# Reading a minibinder's interface with V-type proton ATPase subunit E

The surface this binder covers on V-type proton ATPase subunit E, from a Trueperaceae bacterium, is mostly helical, with nonpolar side chains lying among lysines, arginines and glutamates. All structures and effects on binding here are computed estimates that no experiment has tested.

Target sequence: MANLSALLEKEASAEIEAILSEAQKRASEIVSKAKEEAATIASQRARAAANQAEALMVRAKSAAQLESSSLRLKAQHGAVESVMEAAKAKIAALKGKNYEEVLGKLLKEAADSVNGKVKEVIVNPKDQKLADKLVADAGLKAKVSTNDSVESGVRLKAEGSNVTIENSLSGRLAALQDELASEVSSVLFGKEA

Starting binder: SDAIAEAILNFLAGKDLDALIDVDPLDAPLDYLDDPETARRAFRRFIGFLRRSRRRSVRRRRS

This is the structural model for those sequences.
């Protein structure tokens, strides 16, 4: 009877130990799986953060490149405008014999375009005396009048038609300004705008 | 750039452009060009453009 009771206690203890051992294994497996899931989540978050950081850097680089290009184009336009303004300043600085020669050429070119058939020559008030001389020297039978709107040149009204010819340095510059600016840009920067 | 502006003035005034062919077109080096010889070639091309454009300078209008 005592031996049988001791055997039953030993079997009961063995079953208890087996139950506890299996519970420890299950607890260990739950913890291990939770650690694996946590590591997977951390890895996924790290990849998402890296991808987001890369996307932000690409966008920042693209924005910087656009801003750099914009600043460069603005500076290029400014340099071209400076050259065009320098040309205007040189036109405004013309005086004396150089201006008299230029005005004579402008008158001749305009008169030749209508085969010398000139009714009226309109000049700036400052140029009236010079124009009187140039018209007389060219043998033109034209009336000389003045208008403030004519700058550095002549405006001719053709005889026998309603054709008006404008030939001035400022008018030539304005008419060719876009083409000249494009070619100036080529000289300064080595390529066409 | 003073040479470029002078070329434009001479073109508009009907003056000889050939005298400017050998002039240095730049007062100082520009960071936009690789070398002075490239700048001189571009400037000669600009002079050629001005010669071709000379015939377009007189404007007509019907009033």
């Amino acid at each position: 009877m005592a031996n049988l009771s001791a055997l039953l206690e030993k079997e009961a203890s063995a079953e208890i130990e087996a139950i506890l051992s299996e519970a420890q294994k299950r607890a260990s497996e739950i913890v291990s799986k939770a650690k694996e899931e946590a590591a997977t989540i951390a890895s996924q978050r790290a990849r998402a953060a890296a991808n987001q950081a890369e996307a932000l850097m690409v966008r920042a680089k693209s924005a910087a490149q656009l801003e750099s290009s914009s600043l460069r184009l603005k500076a290029q336009h400014g340099a071209v405008e400076s050259v065009m303004e320098a040309a205007k300043a040189k036109i405004a600085a013309l005086k004396g014999k150089n201006y008299e020669e230029v005005l004579g050429k402008l008158l001749k070119e305009a008169a030749d375009s209508v085969n010398g058939k000139v009714k009226e020559v309109i000049v700036n008030p400052k140029d009236q005396k010079l124009a009187d001389k140039l018209v007389a020297d060219a043998g033109l039978k034209a009336k000389v009048s003045t208008n403030d709107s004519v700058e550095s040149g002549v405006r001719l009204k053709a005889e026998g038609s309603n054709v008006t010819i404008e030939n001035s340095l400022s008018g030539r510059l304005a008419a060719l300004q876009d083409e000249l600016a494009s070619e100036v840009s080529s000289v300064l920067f080595g390529k066409e705008a | 750039s003073d040479a470029i502006a002078e070329a434009i003035l001479n073109f508009l005034a009907g003056k000889d452009l050939d005298a400017l062919i050998d002039v240095d077109p730049l007062d100082a080096p520009l960071d936009y060009l690789d070398d002075p010889e490239t700048a001189r070639r571009a400037f000669r091309r600009f002079i050629g453009f001005l010669r071709r454009s000379r015939r377009r300078s007189v404007r007509r209008r019907r009033s």

The binder has 63 residues, so all higher residue numbers belong to the target. Its first helix lies against target residues Val83, Ala87, Lys90 and Leu173, a loop reaches Leu188 and Phe189, and its third helix runs along Glu179, Glu183 and Val187. Each design is made from the baseline, the best binder so far, and only changes that improve on it are kept.

## The first helix and the middle loop

With L9W and V58Q, the binder is predicted to bind less strongly. Its Leu9, in the first helix, rests against target Lys90, Ile91 and Leu94, while Val58, in the third, only grazes the target. Tryptophan may be too bulky here, but the design cannot be placed reliably, and either change could be responsible.

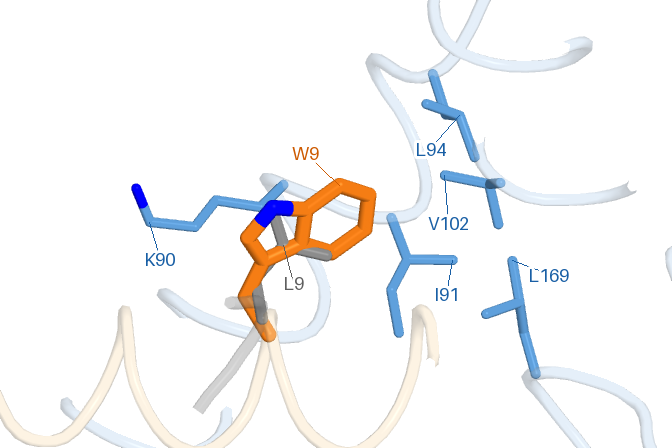
L9W near target Lys90, Ile91 and Leu94, with the old side chain gray, the new one orange and target residues blue. Only one of the repeated predictions is pictured each time, with dashes for its possible hydrogen bonds; the text follows the consensus of the predictions, so the two can differ.

Once Y32F and L33I are introduced, predicted binding is neither tighter nor weaker. These loop positions keep their respective contacts with target Phe189 and Leu188. Dropping a hydroxyl and moving a methyl branch apparently preserve enough nonpolar surface.

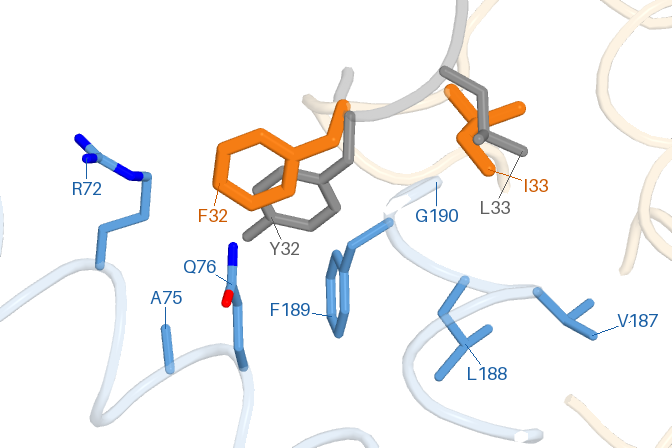
Y32F and L33I beside target Leu188 and Phe189.

Following S1T and A5L, the target is expected to be bound less well than by the baseline. The binder's terminal Ser1 touches Val83, and its Ala5 sits against Ala86, Ala87 and Lys90. Facing alanines let helices approach closely, so leucine may crowd them, although no dependable model of this pair shows it.

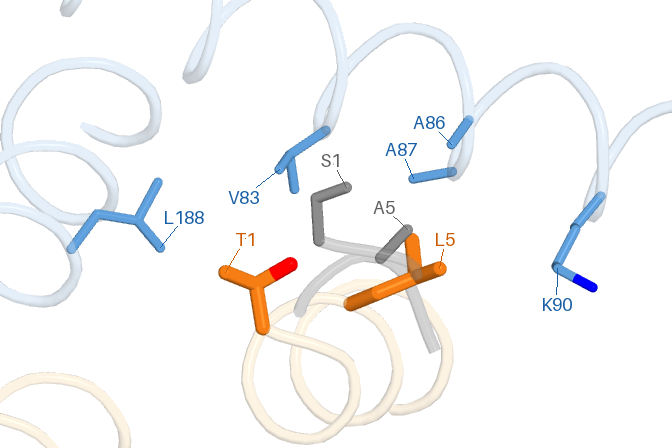
S1T and A5L near target Val83, Ala86, Ala87 and Lys90.

If the binder receives L9W and R56N, its modeled binding weakens. Asparagine removes the charge with which Arg56, in the third helix, forms a salt bridge to target Glu179. The new contacts are uncertain. Both designs containing Trp9 lose ground, which casts suspicion on it without isolating it.

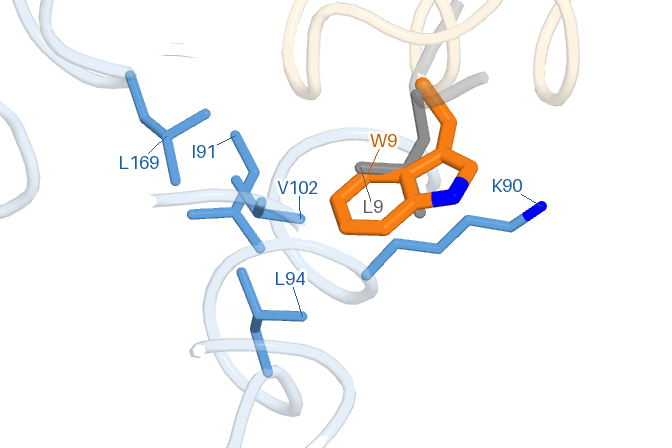
L9W among target Lys90, Ile91, Leu94 and Val102.

Once I8F and L12Q enter the first helix, the binder becomes far weaker in prediction. In the baseline, Ile8 meets target Ala87, while Leu12 lies against Arg172 and Leu173 and hydrogen-bonds to Arg172 through its backbone. A rigid ring and a polar amide could each disturb this packing, but the resulting arrangement is unresolved.

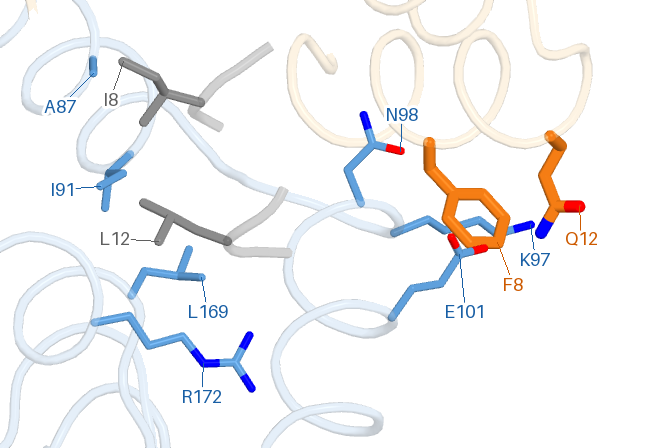
I8F and L12Q, overlaid on the earlier design's pose, near target Ala87, Ile91 and Arg172.

Following L12E and F46L, computed binding falls far below the baseline, with no trustworthy placement. Glutamate puts a charge, costly to bury, where leucine was packed. In the third helix, leucine replaces the broad Phe46 ring that covers target Glu183, Val184 and Val187. Either could explain the loss.

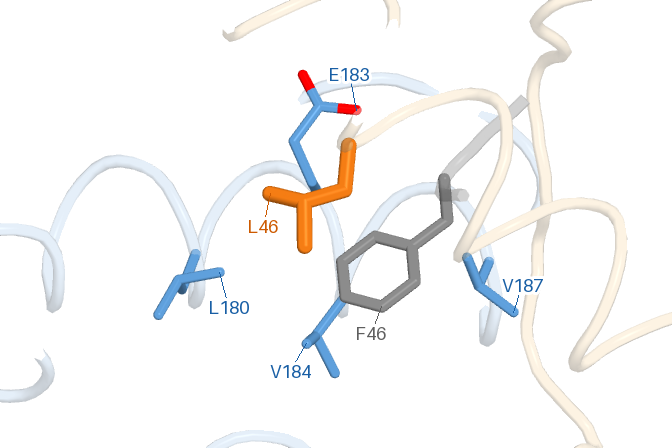
F46L, overlaid on the earlier design's pose, near target Glu183, Val184 and Val187.

With L30G and V58I, the binder is expected to bind about as strongly as before. Glycine gives up the loop residue's contact with target Leu188, while the larger Ile58 settles against Glu109. The effects may cancel, or both may be minor.

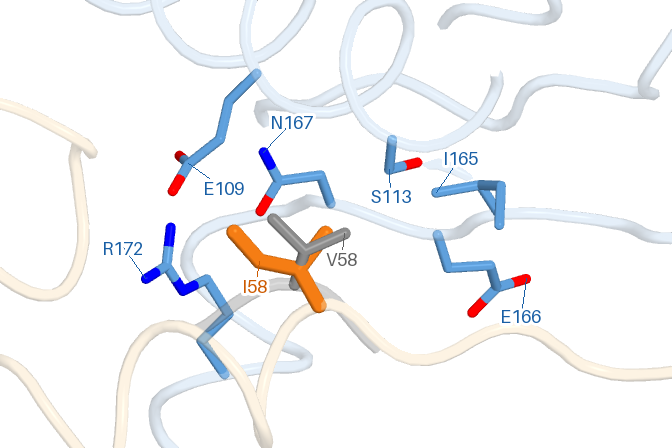
V58I near target Glu109, Ser113 and Ile165.

Once I4V and A5W are made, predicted affinity drops sharply. The binder's Ile4 normally nestles among target Val83, Val184, Val187 and Leu188. Valine offers that hydrophobic patch less surface, while tryptophan adds great bulk at the neighboring position. Without a reliable structure, underfilling and crowding both remain plausible.

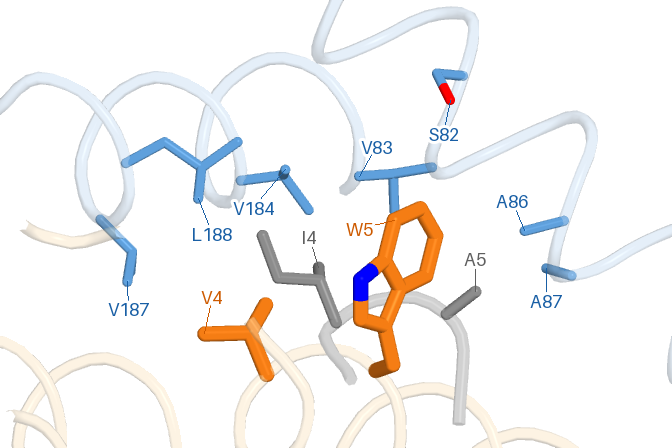
I4V and A5W near target Val83, Ala86, Ala87 and Leu188.

Following L12W and K15Y, the target is predicted to be bound less well. The binder's Lys15, just past the first helix, only brushes Asn98 and Lys105. Tryptophan keeps position 12 hydrophobic but may fit poorly beside Arg172 and Leu173. The new geometry is uncertain, and the two effects cannot be separated.

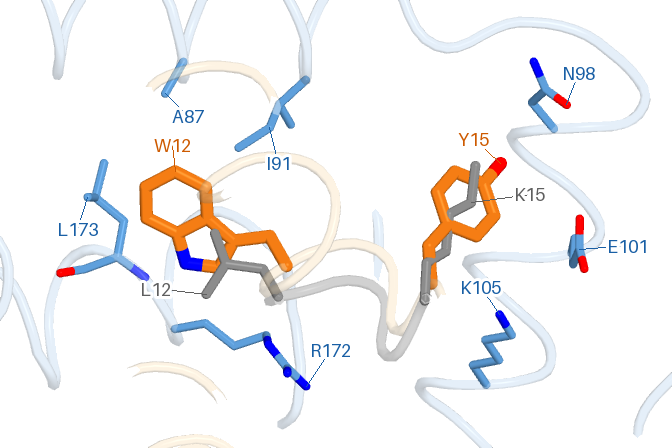
L12W and K15Y near target Asn98, Lys105, Arg172 and Leu173.

## The third helix and the amino-terminal end

If the binder takes D2S and S57E, it is predicted to bind more strongly, and this design becomes the baseline. Ser2 loses the salt bridge that Asp2 makes with target Lys90. Glu57, in the third helix, only skims Arg172, against which Ser57 was packed. Elsewhere, binder Tyr32 gains contact with Leu188, Arg60 leaves Ile165, and Arg61 loses its salt bridge to Glu166. A negative charge near Arg172 could help at a distance, but the contacts do not explain the gain.

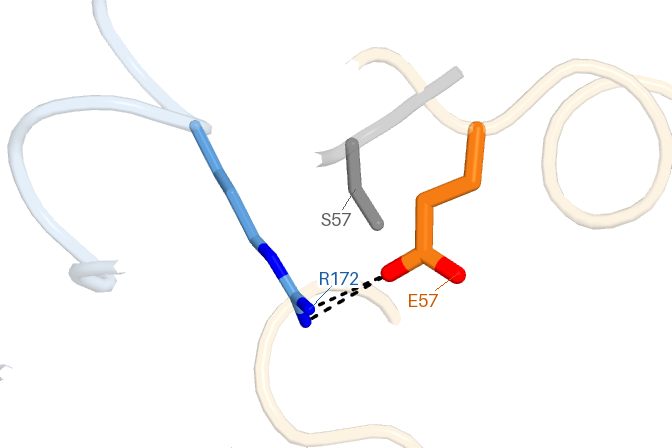
S57E beside target Arg172.

Once A5I and F46K are added to this baseline, the modeled binder becomes much weaker and has no convincing placement. Isoleucine brings a branched side chain to the close approach at target Ala86 and Ala87. Lysine might pair with Glu183, but it is a poor substitute for an aromatic ring over Val184 and Val187. Both changes may contribute.

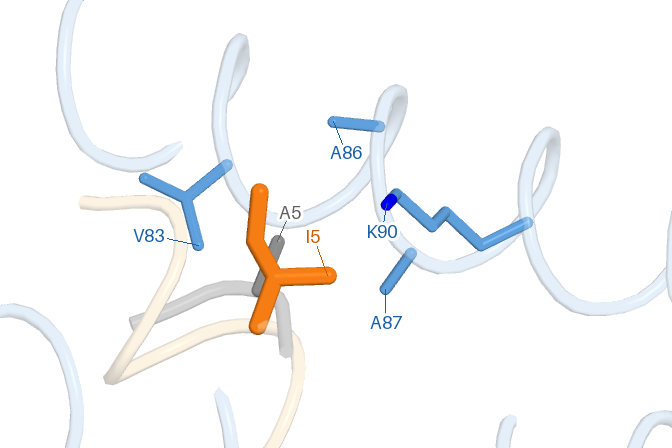
A5I facing target Ala86, Ala87 and Lys90.

Following L12G and R61M, predicted binding is far worse than the baseline's. Gly12 loses leucine's packing and the backbone hydrogen bond to target Arg172. Near the end of the third helix, Met61 keeps arginine's contact with Ile165 and adds Asn167. Binder Ile4 and Ile8 gain packing, while Glu6 loses some against Lys90. Glycine plausibly leaves a gap and loosens the first helix, though its effect is not isolated.

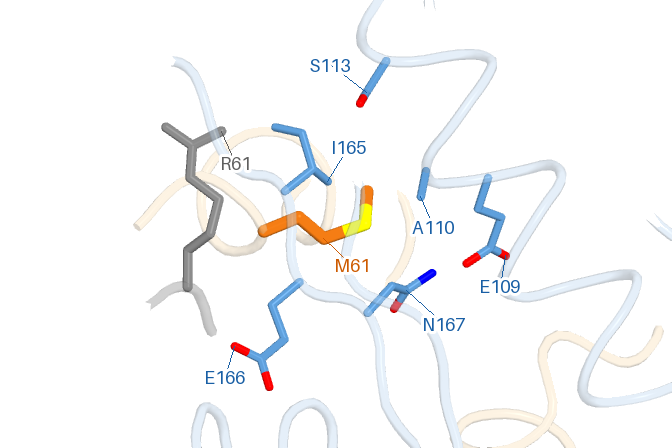
R61M near target Ile165 and Asn167, with the old binder overlaid on the new pose.

With F43Y and S53L in its third helix, the binder is expected to bind more strongly, and both changes join the baseline. Phe43 scarcely reaches target Val187, and Tyr43 makes no consistent contact. Ser53 grazes only Glu179, whereas Leu53 also lightly touches Leu176 and Leu180. Leucine may add hydrophobic cover and stabilize the helix, but such faint contacts cannot assign the gain to either change.

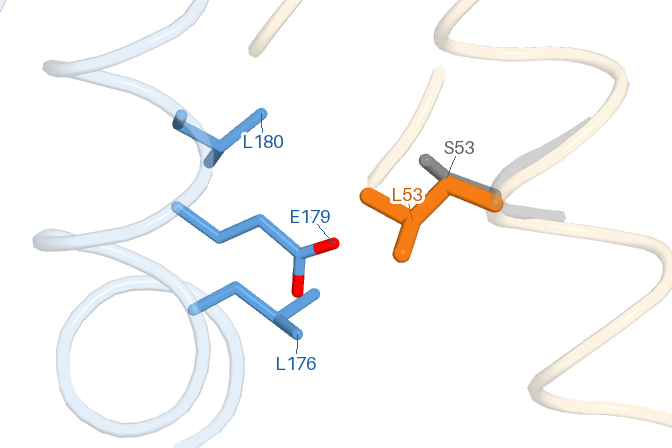
S53L near target Leu176, Glu179 and Leu180.

## Around target Ala87, Lys90 and Leu188

Once A5W and L30V are introduced, computed binding becomes far weaker. Trp5 touches the same target residues as alanine, Ala86, Ala87 and Lys90, while Val30 lets go of Leu188. Binder Glu6 loses its salt bridge to Lys90 and Ile8 leaves Ala87, suggesting that the large ring displaces its neighbors. New packing of Ile4 against Val184 and a salt bridge from Glu57 to Arg172 do not compensate. The loop change may share the blame.

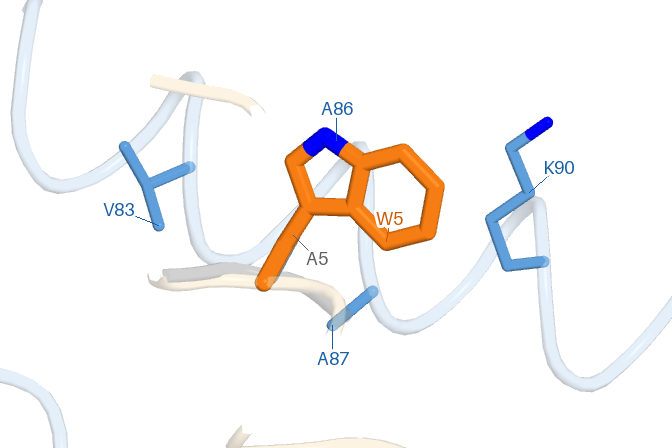
A5W against target Ala86, Ala87 and Lys90.

Following I8K and L33F, the target is expected to be bound much less well. Lysine places a charge where Ile8 meets the methyl group of target Ala87, and phenylalanine enlarges a loop residue that now hardly touches Leu188. Burying that charge is a plausible cost, but no reliable complex emerges to confirm it.

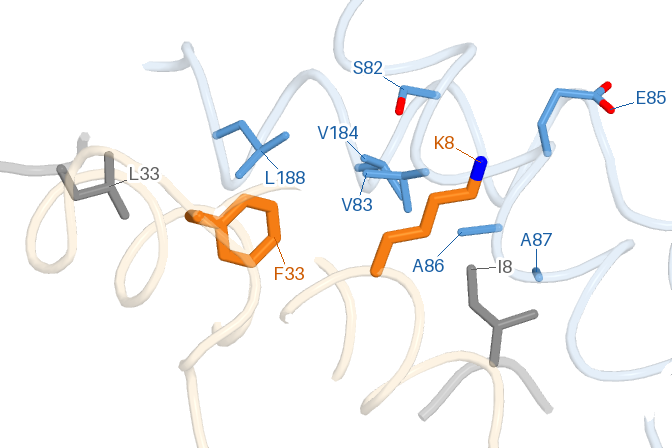
I8K and L33F, overlaid on the earlier design's pose, near target Val83, Ala87 and Leu188.

If the binder carries S2F and E6K, its predicted binding is about the same, so the baseline stays. Phe2, like serine, makes only glancing contact with target Lys90. Lys6 loses glutamate's salt bridge to Lys90 but still lies against it, and binder Lys15 gains a bridge to Glu101. The original charge pair may be dispensable, or the new one may offset its loss.

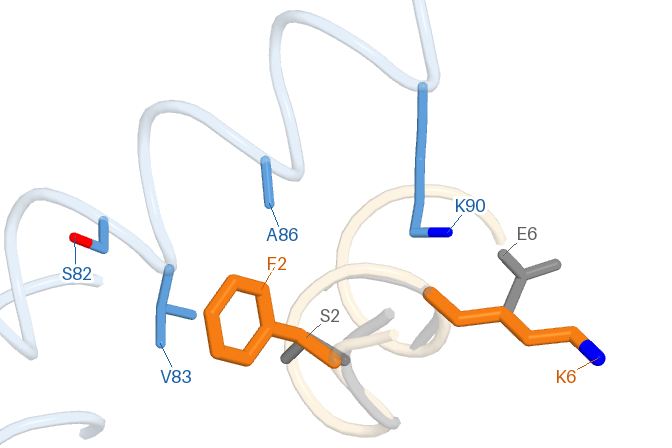
S2F and E6K near target Val83, Ala86 and Lys90.

## The interface as a whole

The best design carries D2S, F43Y, S53L and S57E, and is predicted to bind far better than the starting binder.

Its sequence: SSAIAEAILNFLAGKDLDALIDVDPLDAPLDYLDDPETARRAYRRFIGFLRRLRRREVRRRRS

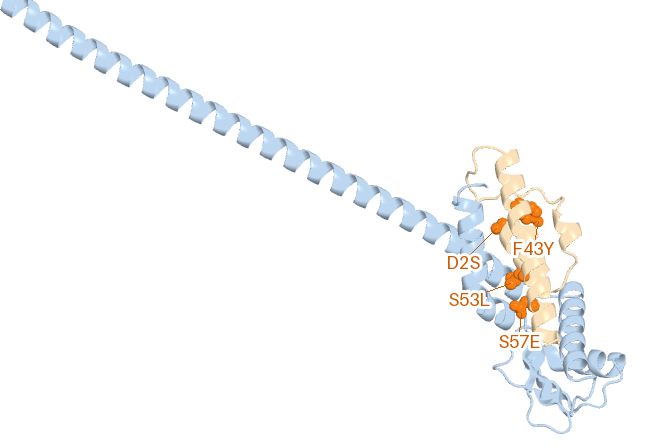
The whole complex, with the target pale blue, the binder pale orange and side chains that differ from the start as orange spheres.

Because the changes come in pairs, lessons about single positions are inferences. The predictions favor keeping the first helix's aliphatic face: binder Ile4 against target Val83 and Leu188, a small Ala5 against Ala86 and Ala87, Ile8 on Ala87, Leu9 beside Ile91 and Leu94, and Leu12 against Arg172 and Leu173. Binder Phe11 covers Leu176, though it is never varied.

On the third helix, they favor aromatic Phe46 over target Val184 and Val187, in a design that also keeps Phe49 and positively charged Arg56 at Glu179. The predicted gains come at the margins, from Ser2 with Glu57 and from Tyr43 with Leu53, while the loop tolerates conservative nonpolar changes.

The predictions argue against enlarging binder position 5, placing large rings at 8, 9 or 12, putting polar or charged groups at 8, 12 or 46, and shrinking Leu12 or Phe46. They favor a closely fitted nonpolar core, with variation kept to its edges.